Mutations in a nanobody designed against cytochrome b-c1 complex subunit 6

Target, cytochrome b-c1 complex subunit 6 from Viridiplantae: MSDEEVVDPKATLEVSCKPKCVRQLKEYQACTKRVEGDESGHKHCTGQYFDYWHCIDKCVAAKLFDHLK

Starting nanobody (VHH), numbered sequentially along the chain: QVQLVESGGGLVQPGGSLRLSCVASGFSFSDYSGRAMGWFRQAPGKEREGLSLILLYGGGVTSYSDSVKGRFTISRDNAKNTVYLQMNSLKPEDTAVYYCVAAFITISGIYDYWGQGTQVTVSS

The two are predicted to dock like this:
């Protein structure tokens, strides 16, 4: 166990935002399952990954904005 | 020690534009996740009003109040440790002291640091 391990300070807000982004997470997870079964090697989930994190980041930004009022 | 210094305020005619700058010291825009910069304002005798906020991580997601959406744009320059507020189509109602704010997201809470403010006056 390292006493120098750094915990990402934004993690608490991101966890609180996960319930608001379930649809985006499910779309990403569905995409990863399709890529796992893809024999061509051409499929990817970059768009769904960014959609999920965009949703999380929008929620975090709104919570920060409300906190600072 | 976190310090924020605003500049770029002044007198401008209605319909005009100004760009505010806020130089941060005591932390780097590039060194950490979990940080945001924002702009607030306060007119005499009124409550402080939030205008805009930008995350310093990820894709740099922004948020705006309805009162300035479409007229004001927040942006940043990581190399200069500076956040900007571009203010267009200014109205007399925009007259206020404008404050830069830094928000630090930690496990124990959200901490904020404020600049001294810069005066913006919109008048004929």
């Amino acid at each position: 166990m390292s006493d120098e391990e750094v915990v990402d300070p934004k993690a608490t807000l991101e966890v609180s935002c996960k319930p608001k982004c379930v649809r985006q997470l499910k779309e990403y997870q569905a995409c990863t399952k399709r890529v796992e079964g893809d024999e061509s090697g051409h499929k990817h989930c970059t768009g769904q990954y960014f959609d999920y994190w965009h949703c999380i980041d929008k929620c975090v930004a709104a919570k920060l904005f409300d906190h600072l009022k | 020690q976190v310090q924020l210094v605003e500049s770029g305020g002044g007198l401008v005619q209605p319909g005009g534009s100004l760009r505010l700058s806020c130089v941060a010291s005591g932390f780097s825009f590039s060194d950490y996740s979990g940080r945001a910069m924002g702009w607030f304002r306060q007119a005499p005798g009124k409550e402080r009003e939030g205008l805009s906020l930008i995350l310093l991580y990820g894709g740099g997601v922004t948020s705006y109040s309805d009162s300035v959406k479409g007229r004001f744009t927040i942006s940043r320059d990581n190399a200069k440790n500076t956040v900007y507020l571009q203010m267009n189509s200014l109205k007399p109602e925009d007259t206020a002291v404008y404050y830069c704010v830094a928000a630090f997201i930690t496990i124990s809470g959200i901490y904020d640091y404020w600049g001294q403010g810069t005066q913006v006056t919109v008048s004929s």

All structures and outcomes described here were predicted by computation, and none was measured.

Trial 1. G34K/V101F/I107H changed one CDR1 and two CDR3 residues of the binder. V101 had rested on target L68, while G34 had grazed target K10, and I107 target V7 and P9. The predicted effect was negative, and the starting design remained the parent. The variant could not be placed reliably on the target, and no single mutation could be blamed.

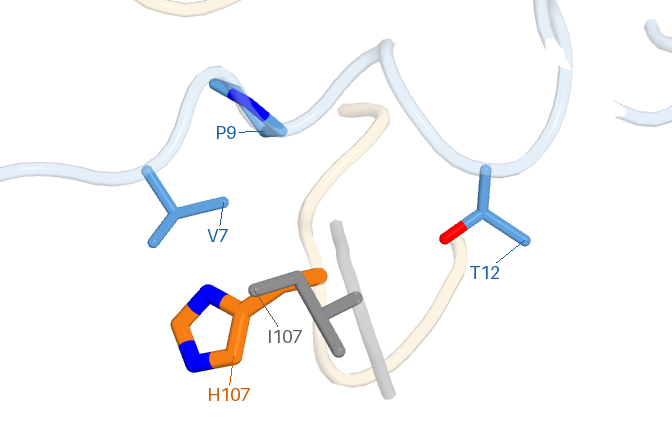
I107H overlaid on the parent's pose near target V7, P9 and T12, with the old side chain gray, the new one orange and target residues blue. Here and below, any dashes link polar atoms that lie close in one sampled model; the description keeps to bonds found in a majority of the models.

Trial 2. S33N/I107R replaced a CDR1 serine that had no stable contact and the CDR3 isoleucine beside target V7 and P9. The pair had a positive predicted effect and was carried forward. N33 now lay against target K10, whereas R107 made the same light contacts as isoleucine. The arginine may have suited the target's acidic N-terminal stretch, but the two contributions were not separated.

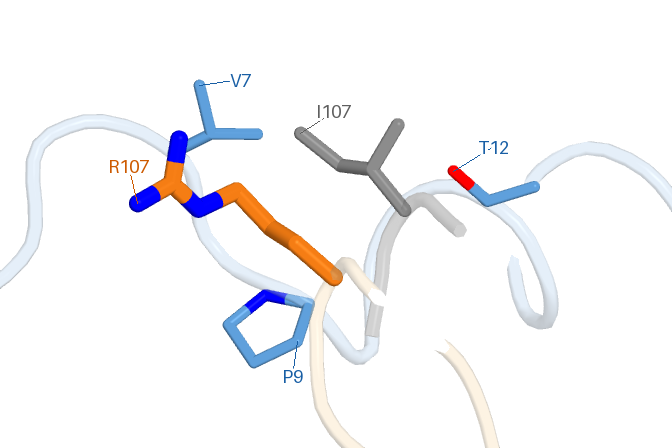
I107R near target V7, P9 and T12.

Trial 3. G59T/V61G altered CDR2, where G59 had brushed target D57 and V61 had leaned on target D57 and K58. The predicted effect was neutral, so the parent was kept. T59 reached target F50, W53 and H54 and hydrogen-bonded to target D57. G61 retained only faint contacts, however, and CDR3 lost some packing against target L13 and L68, so gains and losses may have cancelled.

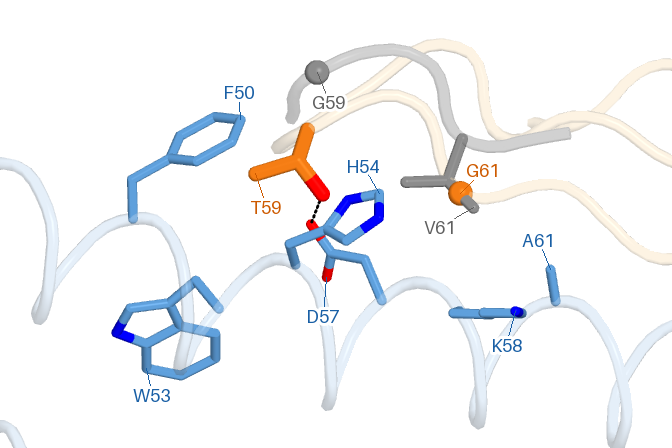
G59T/V61G with target F50, W53, H54, D57, K58 and A61.

Trial 4. V101L/A103W enlarged two CDR3 residues that both sat against target L68. The predicted effect was strongly negative, and neither mutation was kept. No dependable binding mode emerged. The space around this leucine was probably too tight for the added bulk, though neither mutation was tested alone.

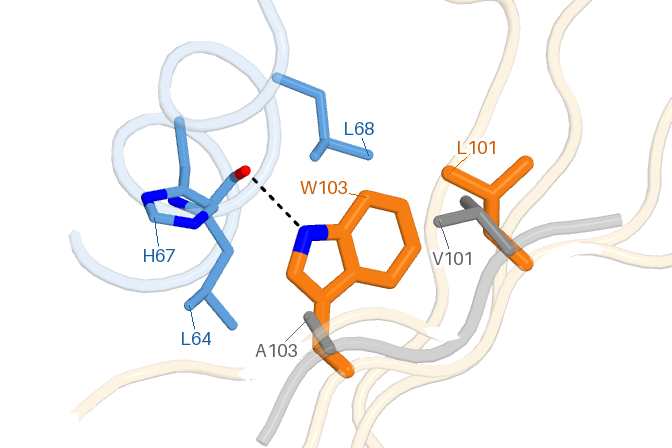
V101L/A103W with target L64, H67 and L68.

Trial 5. N33W put an indole in place of the CDR1 asparagine that touched target K10. With a negative predicted effect, it was discarded. W33 found no lasting partner, suggesting that a large hydrophobic ring had nothing to bury itself against here.

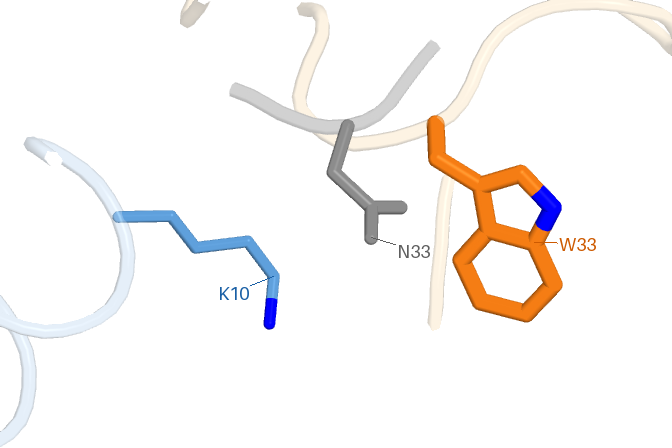
N33W near target K10.

Trial 6. T106F changed a CDR3 threonine in marginal contact with target P9. The predicted effect was negative, leaving the parent in place. The modelled complex was too uncertain for its contacts to explain why.

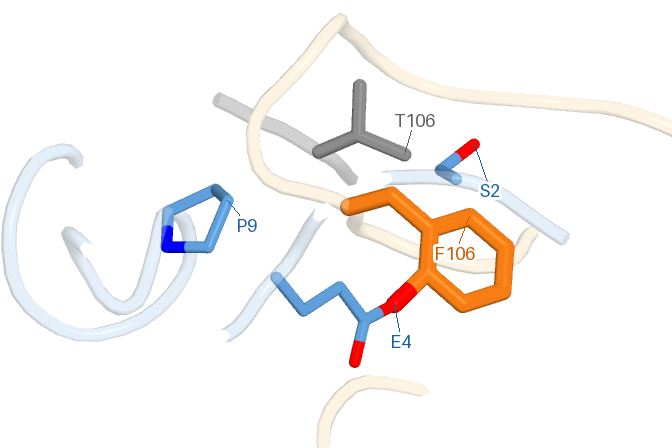
T106F near target S2, E4 and P9.

Trial 7. Y57W/G59R enlarged two CDR2 residues, of which Y57 had lain against target K10 and G59 had skimmed target D57. The predicted effect was positive, and this variant became the parent. W57 kept the lysine contact, reached target V60 and hydrogen-bonded to target D57, while R59 met target F50. Binder L53 lost contact with target F65. An indole offers both a broad nonpolar face and an NH donor, which plausibly suited this mixed patch.

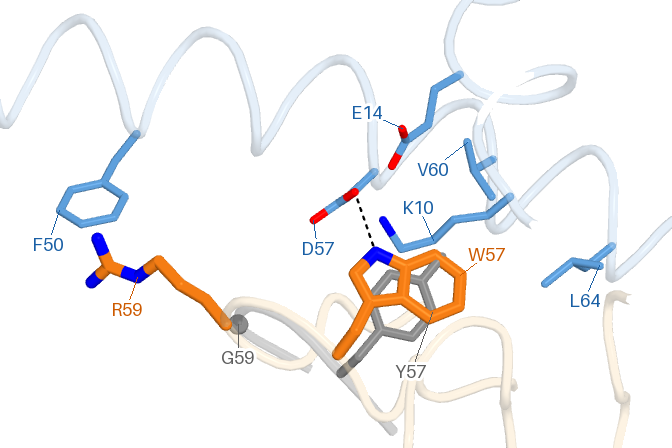
Y57W/G59R with target K10, E14, F50, D57, V60 and L64.

Trial 8. W57D/V61Y replaced the CDR2 tryptophan that engaged target K10, D57 and V60, along with the valine on target D57 and K58. The predicted effect was about neutral, and the parent stood. Binder D57 formed a salt bridge with target K10 but lay near the like charges of target E14 and D57. Binder R59 left target F50 to pair with target E14, coming close to the positive K10. Y61 spread across target H54, D57, K58 and A61, perhaps offsetting the repulsions and the lost indole.

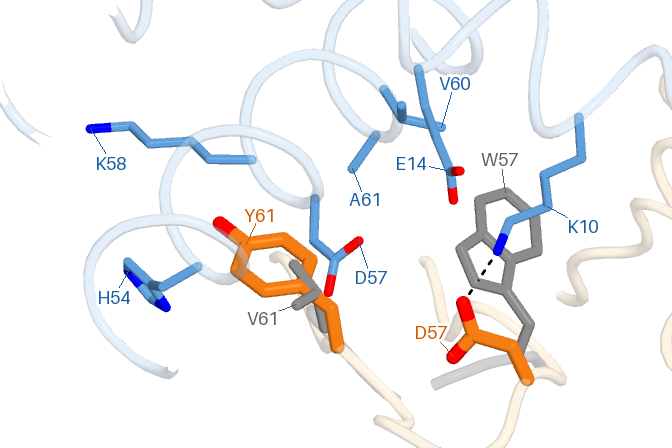
W57D/V61Y with target K10, E14, H54, D57, K58, V60 and A61.

Trial 9. I105T made a CDR3 residue smaller and more polar where it had contacted target K10 and L64. This single mutation had a strongly negative predicted effect and was dropped. T105 still reached K10 but no longer L64, and target F65 exchanged its contact with binder S63 for one with L53. The position appeared to need a nonpolar side chain long enough to reach the target leucine.

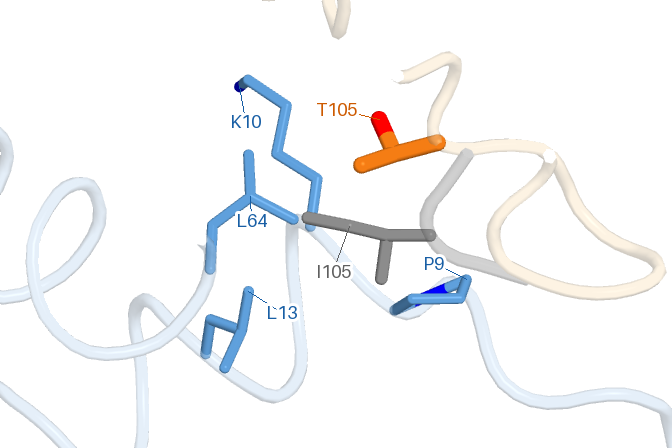
I105T with target P9, K10, L13 and L64.

Trial 10. W57Y/R59W/I105L spanned CDR2 and CDR3. W57 had engaged target K10, D57 and V60, R59 target F50, and I105 target K10 and L64. Together the mutations had a negative predicted effect, and none was retained. W59 settled among target Y49, F50 and W53, and L105 kept isoleucine's partners. Y57, however, held only target K10, and binder I110 lost its backbone hydrogen bond to target H67. These losses may have outweighed the added aromatic packing.

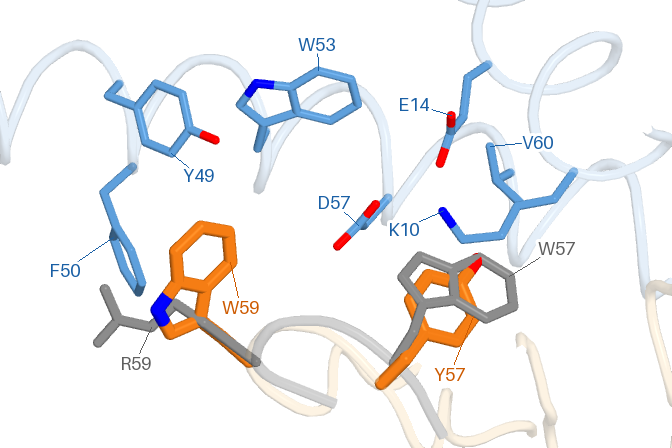
W57Y/R59W with target K10, E14, Y49, F50, W53, D57 and V60.

Trial 11. W57F changed only the CDR2 tryptophan that touched target K10 and V60 and hydrogen-bonded to target D57. The predicted effect was negative, so tryptophan stayed. F57 contacted K10 alone. The smaller ring lacks a donor, which suggested that the indole's reach, its hydrogen bond or both had been useful.

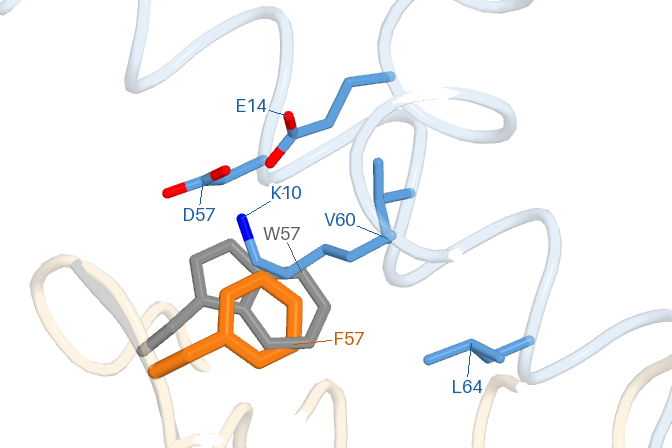
W57F with target K10, E14, D57, V60 and L64.

Trial 12. S30E/V61A/I105L placed one mutation in each CDR. S30 had lacked a stable partner, V61 had rested on target D57 and K58, and I105 on target K10 and L64. A positive predicted effect made this the new parent. E30 remained free, binder A61 kept valine's partners, and L105 added target P9. Nearby packing shifted: binder L53 and S65 took over from F40 on target F65, while binder T62 lost its backbone hydrogen bond to target K58 and V101 parted from target L68. A slight reseating may have helped, but no mutation could be credited alone, and I105L had also been present in trial 10.

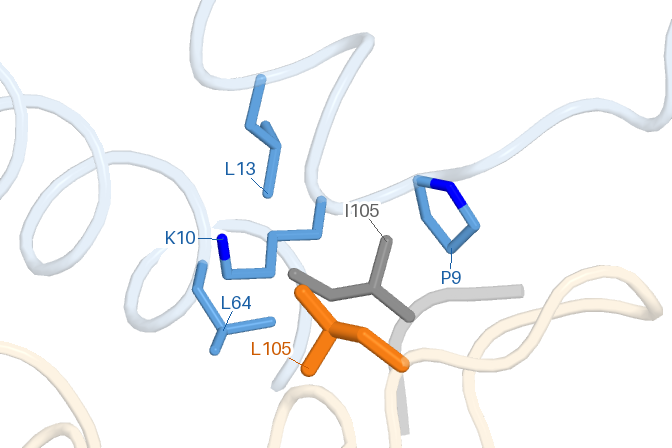
I105L with target P9, K10, L13 and L64.

Trial 13. L53V/W57D shortened two CDR2 side chains. L53 had covered target A61, L64 and F65, and W57 had engaged target K10, D57 and V60. The predicted effect was strongly negative, and the parent was unchanged. No reliable complex was obtained. Since W57D had been tolerated alongside V61Y, the cause may have been the shorter residue at 53, the absence of that tyrosine, or both.

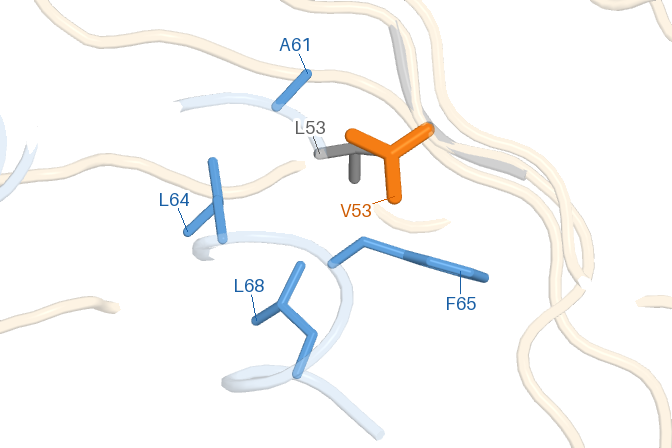
L53V overlaid on the parent's pose, with target A61, L64, F65 and L68.

Trial 14. G58T/R107S changed a CDR2 glycine that grazed target D57 and the CDR3 arginine that lightly touched target V6, V7 and P9. The pair was rejected with a strongly negative predicted effect. T58 pressed against target D57, which lost its hydrogen bond to binder W57, and binder A61 slipped off target K58. S107 kept the same faint contacts as arginine. Either a distorted CDR2 turn or the loss of positive charge near the target's acidic N-terminus could have been responsible.

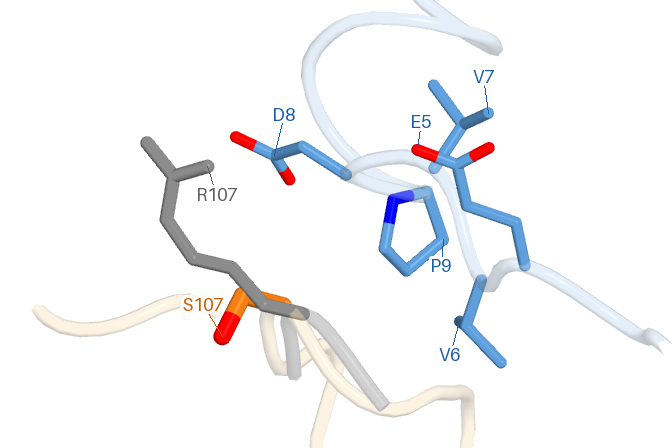
R107S near target E5, V6, V7, D8 and P9.

Trial 15. L53P/I110L altered the CDR2 leucine on target A61, L64 and F65 and the CDR3 isoleucine on target P9, L64 and H67. The predicted effect was negative, and both parental residues stayed. Neither P53 nor L110 reached target L64, although L110 picked up target L68. Framework contacts around target F65 were also rearranged. Uncovering L64 was a likely cost, as in trial 9.

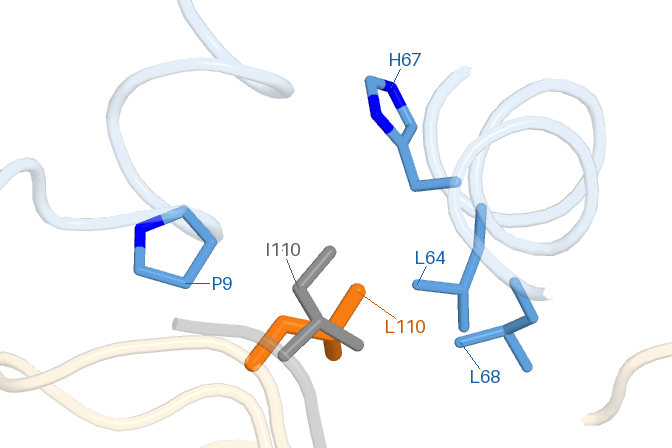
I110L with target P9, L64, H67 and L68.

Trial 16. D112K reversed the charge of a CDR3 residue that only just touched target L68. Its predicted effect was positive, and it was carried forward. K112 lay along that leucine and hydrogen-bonded to its backbone, while binder L53 shifted from target A61 to L68. Lysine probably suited the end of this helix because its long chain could cover the leucine while its amine reached a carbonyl.

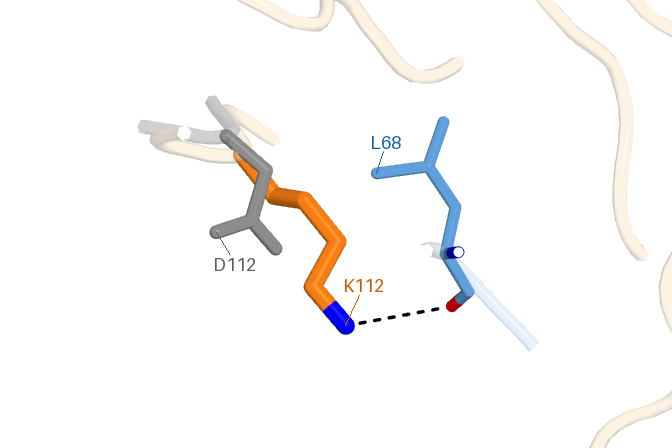
D112K with target L68.

Trial 17. K112F put an aromatic ring in place of the lysine that held the side chain and backbone of target L68. The predicted effect was strongly negative, and lysine was retained. F112 still touched L68 but could not form the hydrogen bond. Binder F40, A103 and I110 also lost contact with target K69, L68 and H67, respectively, suggesting that the ring had disturbed the fit around the target's C-terminus.

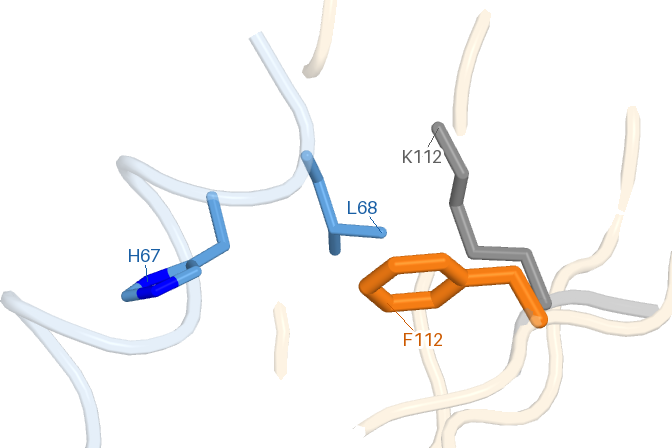
K112F with target H67 and L68.

Trial 18. N33R replaced the CDR1 asparagine, which by then only brushed target K10. The predicted effect was neutral, and the parent was kept. R33 made no persistent contact, so the asparagine's light touch had probably contributed little.

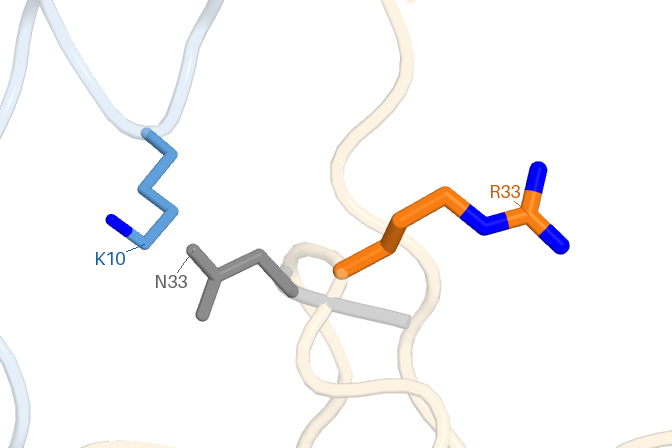
N33R near target K10.

The best design overall came from trial 16 and carried S30E/S33N/Y57W/G59R/V61A/I105L/I107R/D112K. Relative to the start, the combined predicted effect was strongly positive, and the interface was modelled with confidence.

Final nanobody: QVQLVESGGGLVQPGGSLRLSCVASGFSFEDYNGRAMGWFRQAPGKEREGLSLILLWGRGATSYSDSVKGRFTISRDNAKNTVYLQMNSLKPEDTAVYYCVAAFLTRSGIYKYWGQGTQVTVSS

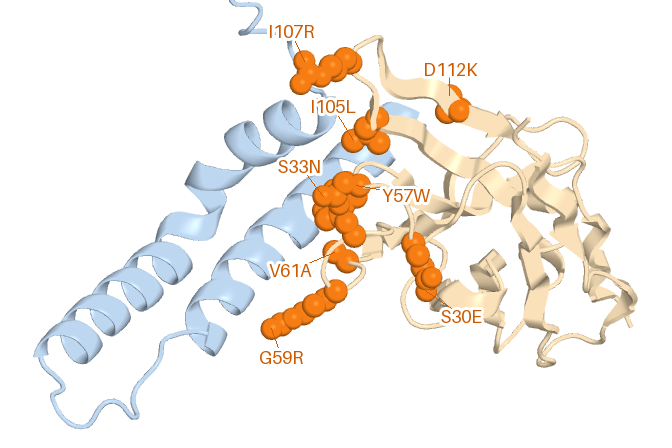
The final complex, with the target pale blue, the binder pale orange and side chains that differ from the start as orange spheres.

The predictions favored a binder that covered the target's hydrophobic L64, F65 and L68 with aliphatic side chains. Binder L53, L105 and I110 converged on L64, and the small A103 fitted against L68, with framework F40, S63 and S65 completing the patch. At binder position 112, lysine was preferred to aspartate or phenylalanine, apparently because it both covered target L68 and bonded to its backbone.

In CDR2, the predictions favored tryptophan at 57, spanning target K10 and V60 and hydrogen-bonding to target D57. Binder L55 and A61 also rested on that aspartate. Binder R59 reached target F50 and H54, and R107 met target V6, although neither arginine was tested alone. The clearest things to avoid were threonine at 105, phenylalanine at 57, 106 or 112, and tryptophan at 33. Combined mutations also argued, less directly, against adding bulk at 101 and 103, shortening L53, or replacing G58 and R107 together.